Side-chain replacements in a minibinder for dephospho-CoA kinase

The target is dephospho-CoA kinase from Actinomycetota.

Target sequence: MPTVIALTGGIAAGKSTVARVFARQGARIVDADKVAREVVEPGRPALAEIREAFGDEVIRPDGSLDRKALAERVFGDPEALARLNAITHPRIRDRVAERIAAAPDESIVVYDVPLLVEADLPQPFDAVVTVSAPAEERVSRLVSERGYTAVEAAQRVAAQASDADREAIADYVVDASGDLAGTERHALQVWHQIAAAFL

Starting binder: SEQEEADDEFVRQFQNLFQITREDVDDEEEYEDGLGRFEEAYRAYRERYGEGLSEEEAFERFDRAMRRFYEEFMRRLERLRR

The predicted pose of the binder on its target:
Amino acid sequence: MPTVIALTGGIAAGKSTVARVFARQGARIVDADKVAREVVEPGRPALAEIREAFGDEVIRPDGSLDRKALAERVFGDPEALARLNAITHPRIRDRVAERIAAAPDESIVVYDVPLLVEADLPQPFDAVVTVSAPAEERVSRLVSERGYTAVEAAQRVAAQASDADREAIADYVVDASGDLAGTERHALQVWHQIAAAFL
Amino acid sequence: SEQEEADDEFVRQFQNLFQITREDVDDEEEYEDGLGRFEEAYRAYRERYGEGLSEEEAFERFDRAMRRFYEEFMRRLERLRR
């Protein structure tokens, strides 16, 4: 079985940059959000079951899932949510496991953990990596890259658990303070530590 | 409280559904760092529970529920570590 690393990080910390560095080093990236969208694509069994359970109004004319309509049908209705989860969670779990199992035994799989995914996680991890950046820099990134006002950005950054909380559970920390090149350099350093430990 | 339980239930339902119900976007980086999840959840929270609250009060309640949810997620991640 491959080594499986969970990759985490706070809002605007730079997790995507770190994931790209790891991918360039040969990591197989598994993104749970992309898998979730894949399993409900046109032609997939889950979409047919969703249409059967919730009706044609959750299907767009082009045959794709009307995600907003589905959300409106199930949100606030525990029985509807349970029906949807019973259709989707097993398929998401199985697809993630399939992606991990397809990876070479001597490789590293990086499970790109969306910050707030509650769906069943498919298997134990060998290590946790978190990406950390100072609050001031995360605020600046939200303003410059995402179009927030300074007040909005500060509010969003303050709403997250601190870097200390994330670092407390991490086996490795990538320092994403400073510029992009520095983040890439620090990610590479952490990658070499992981490779030395597991390969 | 009864409102805290409702807030926690809201966040849990929304975050469980987000993977399936999120619209496809051209720039996936917008969602990779958790920002899109947070903003979409907060907008929906305001719409359902924000009546009669100032912006600051609504955000504070939502943020507390999100933090409780995040803490549970981190505990699950720890339980999955070998």

Every structure and binding effect described here is computed, and none is measured.

1. Problem: In helix 4, binder F73 rests against target V113 and L115. What does F73→E do? Solution: The mutant is predicted to bind better and becomes the running best. E73 touches target L115 and L116 and hydrogen-bonds to the backbone of L116, a residue that binder L77 now also reaches. A side chain slimmer than the aromatic ring may fit this target loop more comfortably.

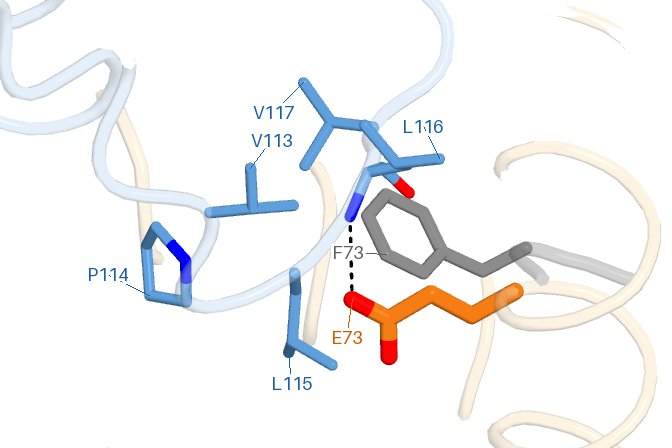
F73→E near target V113, L115 and L116, with the old side chain gray, the new one orange and target residues blue. Each close-up shows one of several predicted models, with close polar atoms joined by dashes; the discussion ignores those that don't recur across predictions.

2. Problem: Binder N16, in helix 1, hydrogen-bonds to target H89, while binder L80 lies against target F125 and shares a backbone hydrogen bond with it. How does N16→D + L80→K fare? Solution: Predicted binding is about the same, so the running best stays. D16 only grazes target N85 and H89. K80 keeps both interactions, probably because lysine offers the same backbone and a long aliphatic stem.

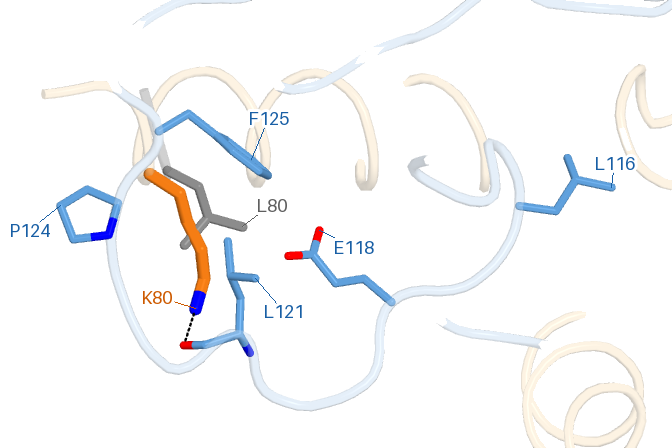
L80→K beside target L121, P124 and F125.

3. Problem: Binder E32, in helix 2, only brushes target K15 and S16. Does E32→Y matter? Solution: The mutant is predicted to bind about as well and is not kept. The tyrosine finds no lasting partner, and binder D33 loses its hydrogen bond to the target A12 backbone. Neither side chain at position 32 seems to contribute much.

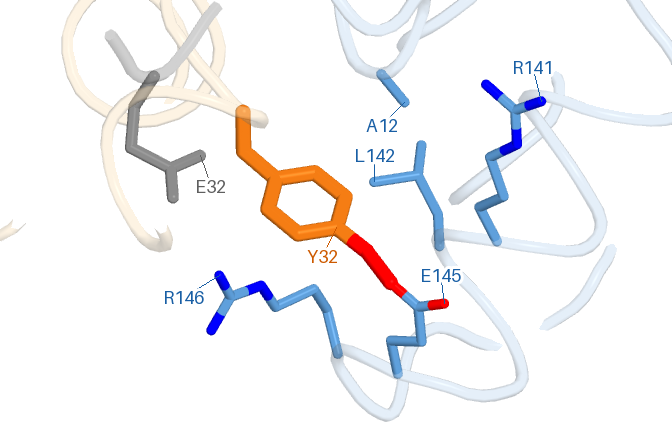
E32→Y with target A12, L142 and R146.

4. Problem: Binder E39, in helix 3, hydrogen-bonds to target Y148 and forms a salt bridge with target R156. Binder F59 touches target Q155. What follows from E39→Y + F59→Y? Solution: This pair is predicted to bind worse and is dropped. Y39 merely leans on R156, while Y59 adds a hydrogen bond to the Q155 backbone. Losing the carboxylate's partners plausibly outweighs that gain, though neither replacement is tested alone.

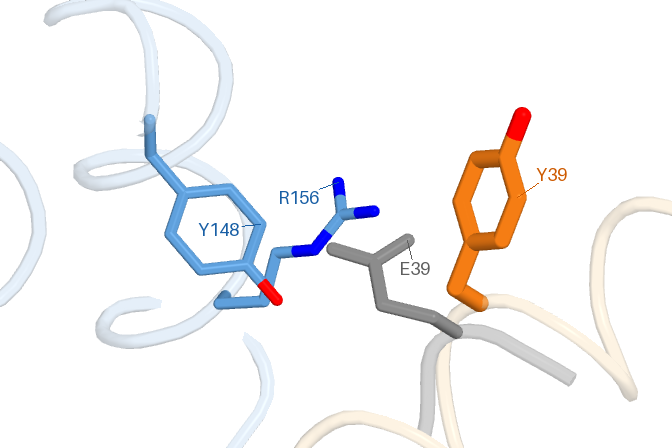
E39→Y beside target Y148 and R156.

5. Problem: Binder Y31, in helix 2, has no consistent contact with the target. What is the effect of Y31→D? Solution: Little changes in predicted binding, and the running best stands. The new aspartate sits near the similarly charged target D33, and binder D24 loses its salt bridge to target R37. Both changes appear tolerable.

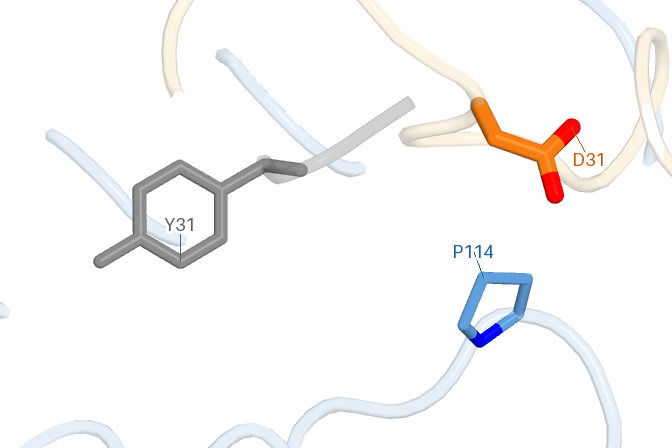
Y31→D near target P114, with the old binder superimposed on the new pose.

6. Problem: Binder Q19, in helix 1, hydrogen-bonds to target D33 and also contacts target A36 and V117. How does Q19→R compare? Solution: The two are predicted to bind similarly, so glutamine stays. Arginine still touches those residues, but hydrogen-bonds to target H89 and forms a salt bridge with target D120. This looks like an even exchange of polar partners.

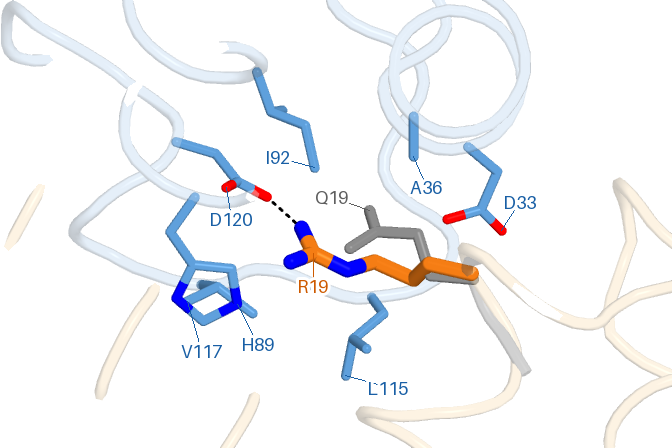
Q19→R among target D33, A36, H89, V117 and D120.

7. Problem: Salt bridges join binder loop residue D24 to target R37, and binder R37, in helix 3, to target D33. What happens with D24→N + R37→P? Solution: The mutant is predicted to bind worse and is set aside. Both bridges vanish, as does the one from binder E23 to target R60. Proline lacks a backbone NH and may also strain the helix, but that cost cannot be separated from the lost charges.

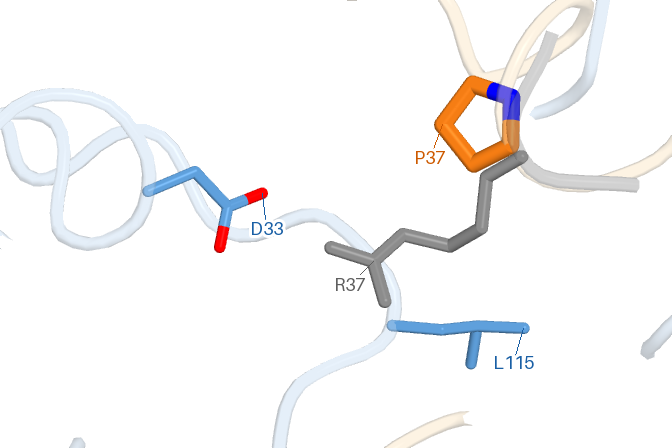
Binder R37→P near target D33 and L115.

8. Problem: Binder F69 and E73 both touch target L115, and E73 also contacts target L116 and bonds to its backbone. Where does F69→W + E73→I land? Solution: It comes out roughly level in predicted binding and is not adopted. W69 skims L116, while I73 sits against it without the hydrogen bond. This suggests that fit at position 73 matters more than that bond, although the accompanying tryptophan clouds the comparison.

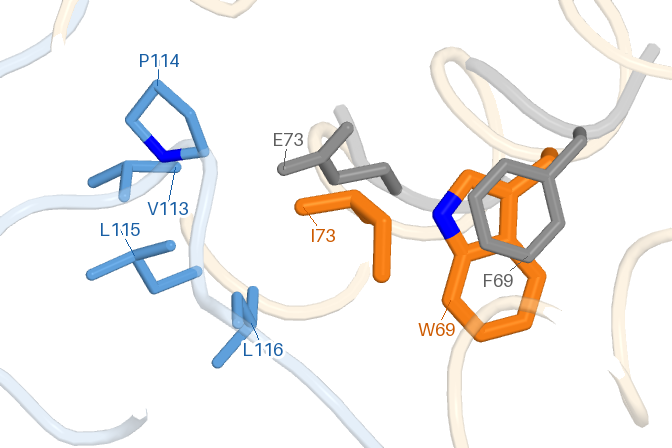
F69→W + E73→I beside target V113, P114, L115 and L116.

9. Problem: Binder loop residue R22 lies against target R37, another positive charge. Binder R81 touches target V128 and hydrogen-bonds to the target I169 backbone. What does R22→Q + R81→W bring? Solution: The result is predicted to bind worse, so both arginines remain. Q22 hydrogen-bonds to target R37, which loses its bridge to binder D24. W81 spreads over target F125 through V128 but gives up the I169 bond. That loss may outweigh the relief from charge repulsion, though either replacement could be responsible.

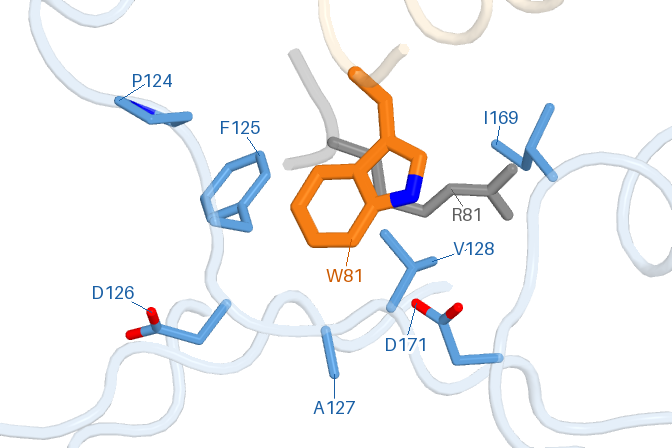
R81→W with target F125, D126, V128 and I169.

10. Problem: Binder Q13, in helix 1, contacts target F75 and L81 and hydrogen-bonds to the target G76 backbone. Binder D24 pairs with target R37. How does Q13→I + D24→Y perform? Solution: It is predicted to bind worse and is discarded. I13 retains only L81, Y24 rests on target R37 without a salt bridge, and the binder shifts on the target. The lost polar links may together have helped position it.

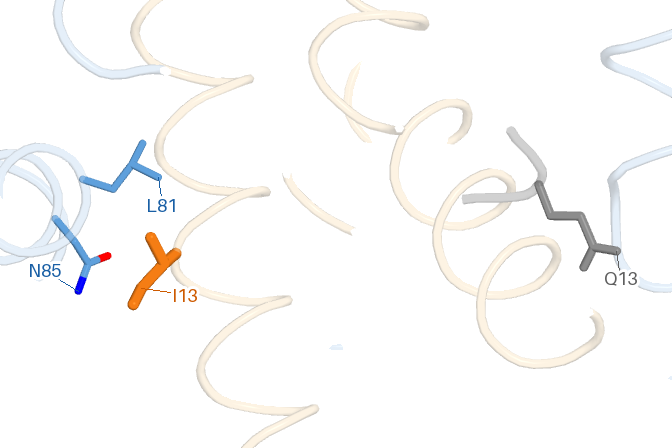
Q13→I near target L81 and N85, with the old binder superimposed on the new pose.

11. Problem: Binder D33, in helix 2, touches target I11 and hydrogen-bonds to the target A12 backbone. Binder D63, in helix 4, meets target A159. What comes of D33→Q + D63→A? Solution: Predicted to bind better, this mutant becomes the running best. Q33 has no stable contact and A63 hardly reaches A159. Elsewhere, binder L35 gains target L142, binder F59 gains target R156, and binder R67 bonds to the target Q160 backbone. Small, helix-favoring alanine may let its neighbors settle, but the pair shares the credit.

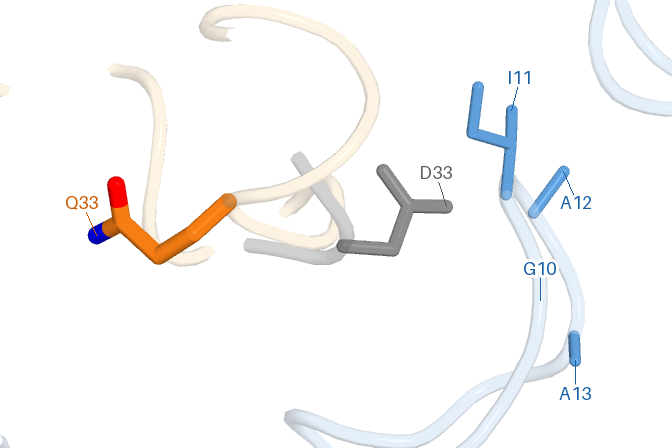
Binder D33→Q beside target G10, I11, A12 and A13.

12. Problem: In the running best, binder N16 now hydrogen-bonds to target E118, and binder Q33 lacks a partner. What does N16→Q + Q33→D do? Solution: The mutant is predicted to bind better, and both replacements carry forward. Q16 hydrogen-bonds to target N85, while the restored aspartate regains the target A12 backbone and forms a salt bridge with target R146. Either glutamine's longer reach or the recovered charge could help. The result also hints that A63 drove the previous gain.

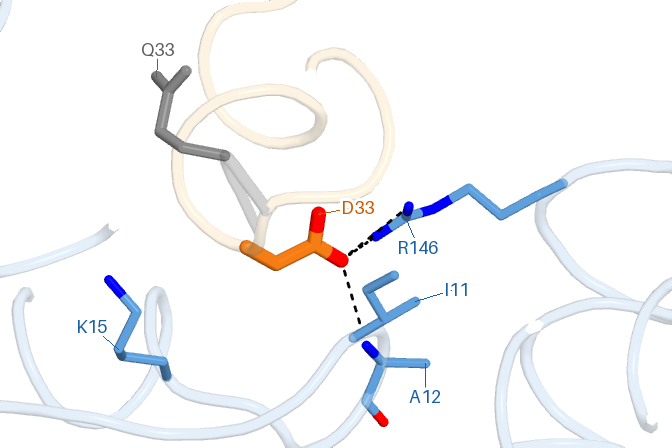
Binder Q33→D with target A12, K15 and R146.

13. Problem: Binder T21, at the end of helix 1, nestles among target R67, L70 and A71. Binder R22 bonds through its backbone to target R37, despite their like charges. How does T21→E + R22→E fare? Solution: This mutant is predicted to bind far worse and is rejected. E21 ends up beside the acidic target D33, and E22 pairs with target R166. Binder Q19, I20 and D24 all lose interactions. A charge in threonine's snug site may displace the whole segment, although E22 could contribute too.

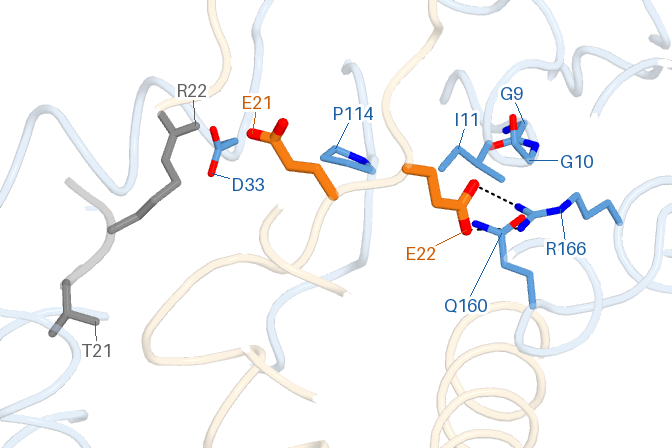
T21→E + R22→E with target G10, D33, Q160 and R166, the old binder superimposed on the new pose.

14. Problem: Binder E72, in helix 4, makes no persistent target contact. What is the effect of E72→I? Solution: The mutant is predicted to bind far worse, so glutamate stays. No reliable bound arrangement emerges, and the contacts do not explain why. An exposed hydrophobic side chain might disturb the binder itself, but that is conjecture.

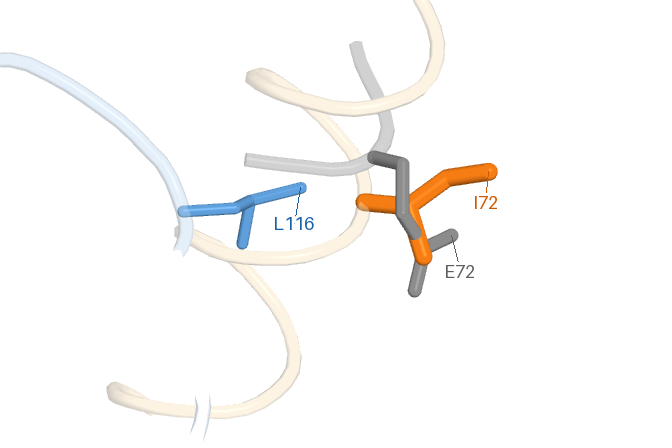
E72→I near target L116, with the mutant superimposed on the earlier design's pose.

15. Problem: Binder Q19 still hydrogen-bonds to target D33. Binder Y70, in helix 4, contacts target L115, Q160 and A161, with a hydrogen bond to Q160. What follows from Q19→R + Y70→E? Solution: Predicted binding is essentially unchanged, and neither replacement is kept. R19 again engages target H89 and D120. E70 keeps touching L115 and A161, bonds to the A161 backbone and forms a salt bridge with target R166. Since Q19→R was neutral alone, these new links probably offset the lost ring.

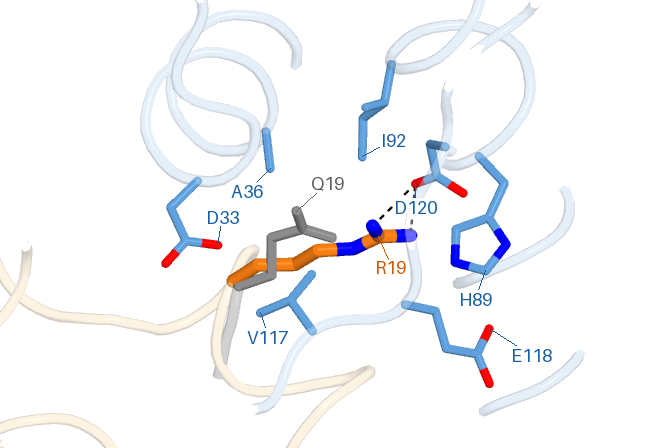
Q19→R beside target D33, A36, H89 and D120.

16. Problem: Binder Q13 now touches only target L81, and binder T21 contacts target R67, L70 and A71. How does Q13→I + T21→F compare? Solution: The pair is predicted to bind worse, leaving the running best in place. I13 adds target F75, but F21 keeps only A71. Binder L17 loses target F75, and binder Q19 loses its bond to target D33. The ring may be too bulky for threonine's site, though Q13→I also appears in mutant 10 and may share the blame.

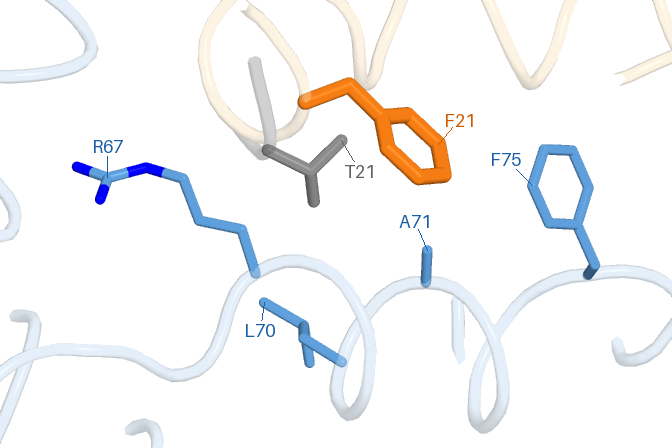
T21→F among target R67, L70, A71 and F75.

The best design overall is mutant 12, which differs from the start by N16→Q + D63→A + F73→E and is predicted to bind far better than it.

Final binder: SEQEEADDEFVRQFQQLFQITREDVDDEEEYEDGLGRFEEAYRAYRERYGEGLSEEEAFERFARAMRRFYEEEMRRLERLRR

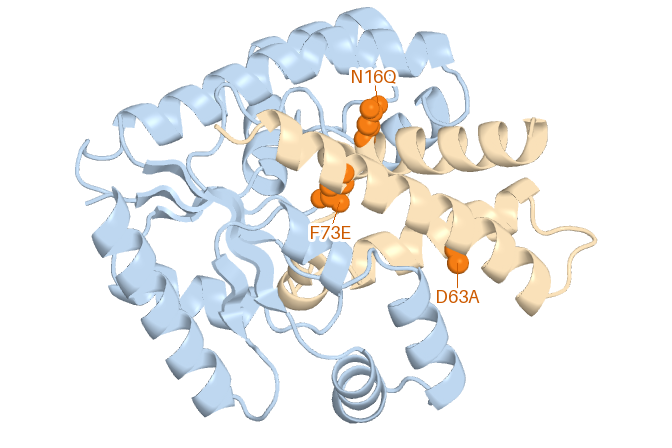
The final complex, with the target pale blue, the binder pale orange and side chains that differ from the start as orange spheres.

The predictions favor a binder that covers the target's nonpolar patches and surrounds them with matched polar groups. In helix 1, binder F10, F14 and L17 cover target F75, while binder I20 meets target A36 and T88. Binder L35 and F38 cover target I11, and binder M74, L77 and L80 line the patch around target F125 and I169. Most of these roles rest on modelled contacts alone.

Among the positions varied, the predictions favor something slimmer than phenylalanine at binder 73, against target L116. Evidence from paired replacements supports glutamine at 16, alanine at 63, compact threonine at 21, and acids at 33 and 39 facing target R146 and R156. It also supports keeping binder Q13, D24, R37 and R81. Binder positions 19, 31, 32, 69, 70 and 80 tolerate the alternatives tried, so an added salt bridge need not improve predicted binding. The changes to avoid are isoleucine at 72, even though that position lacks a target partner, and, with less certain attribution, proline at 37 and an acidic or bulky side chain at 21.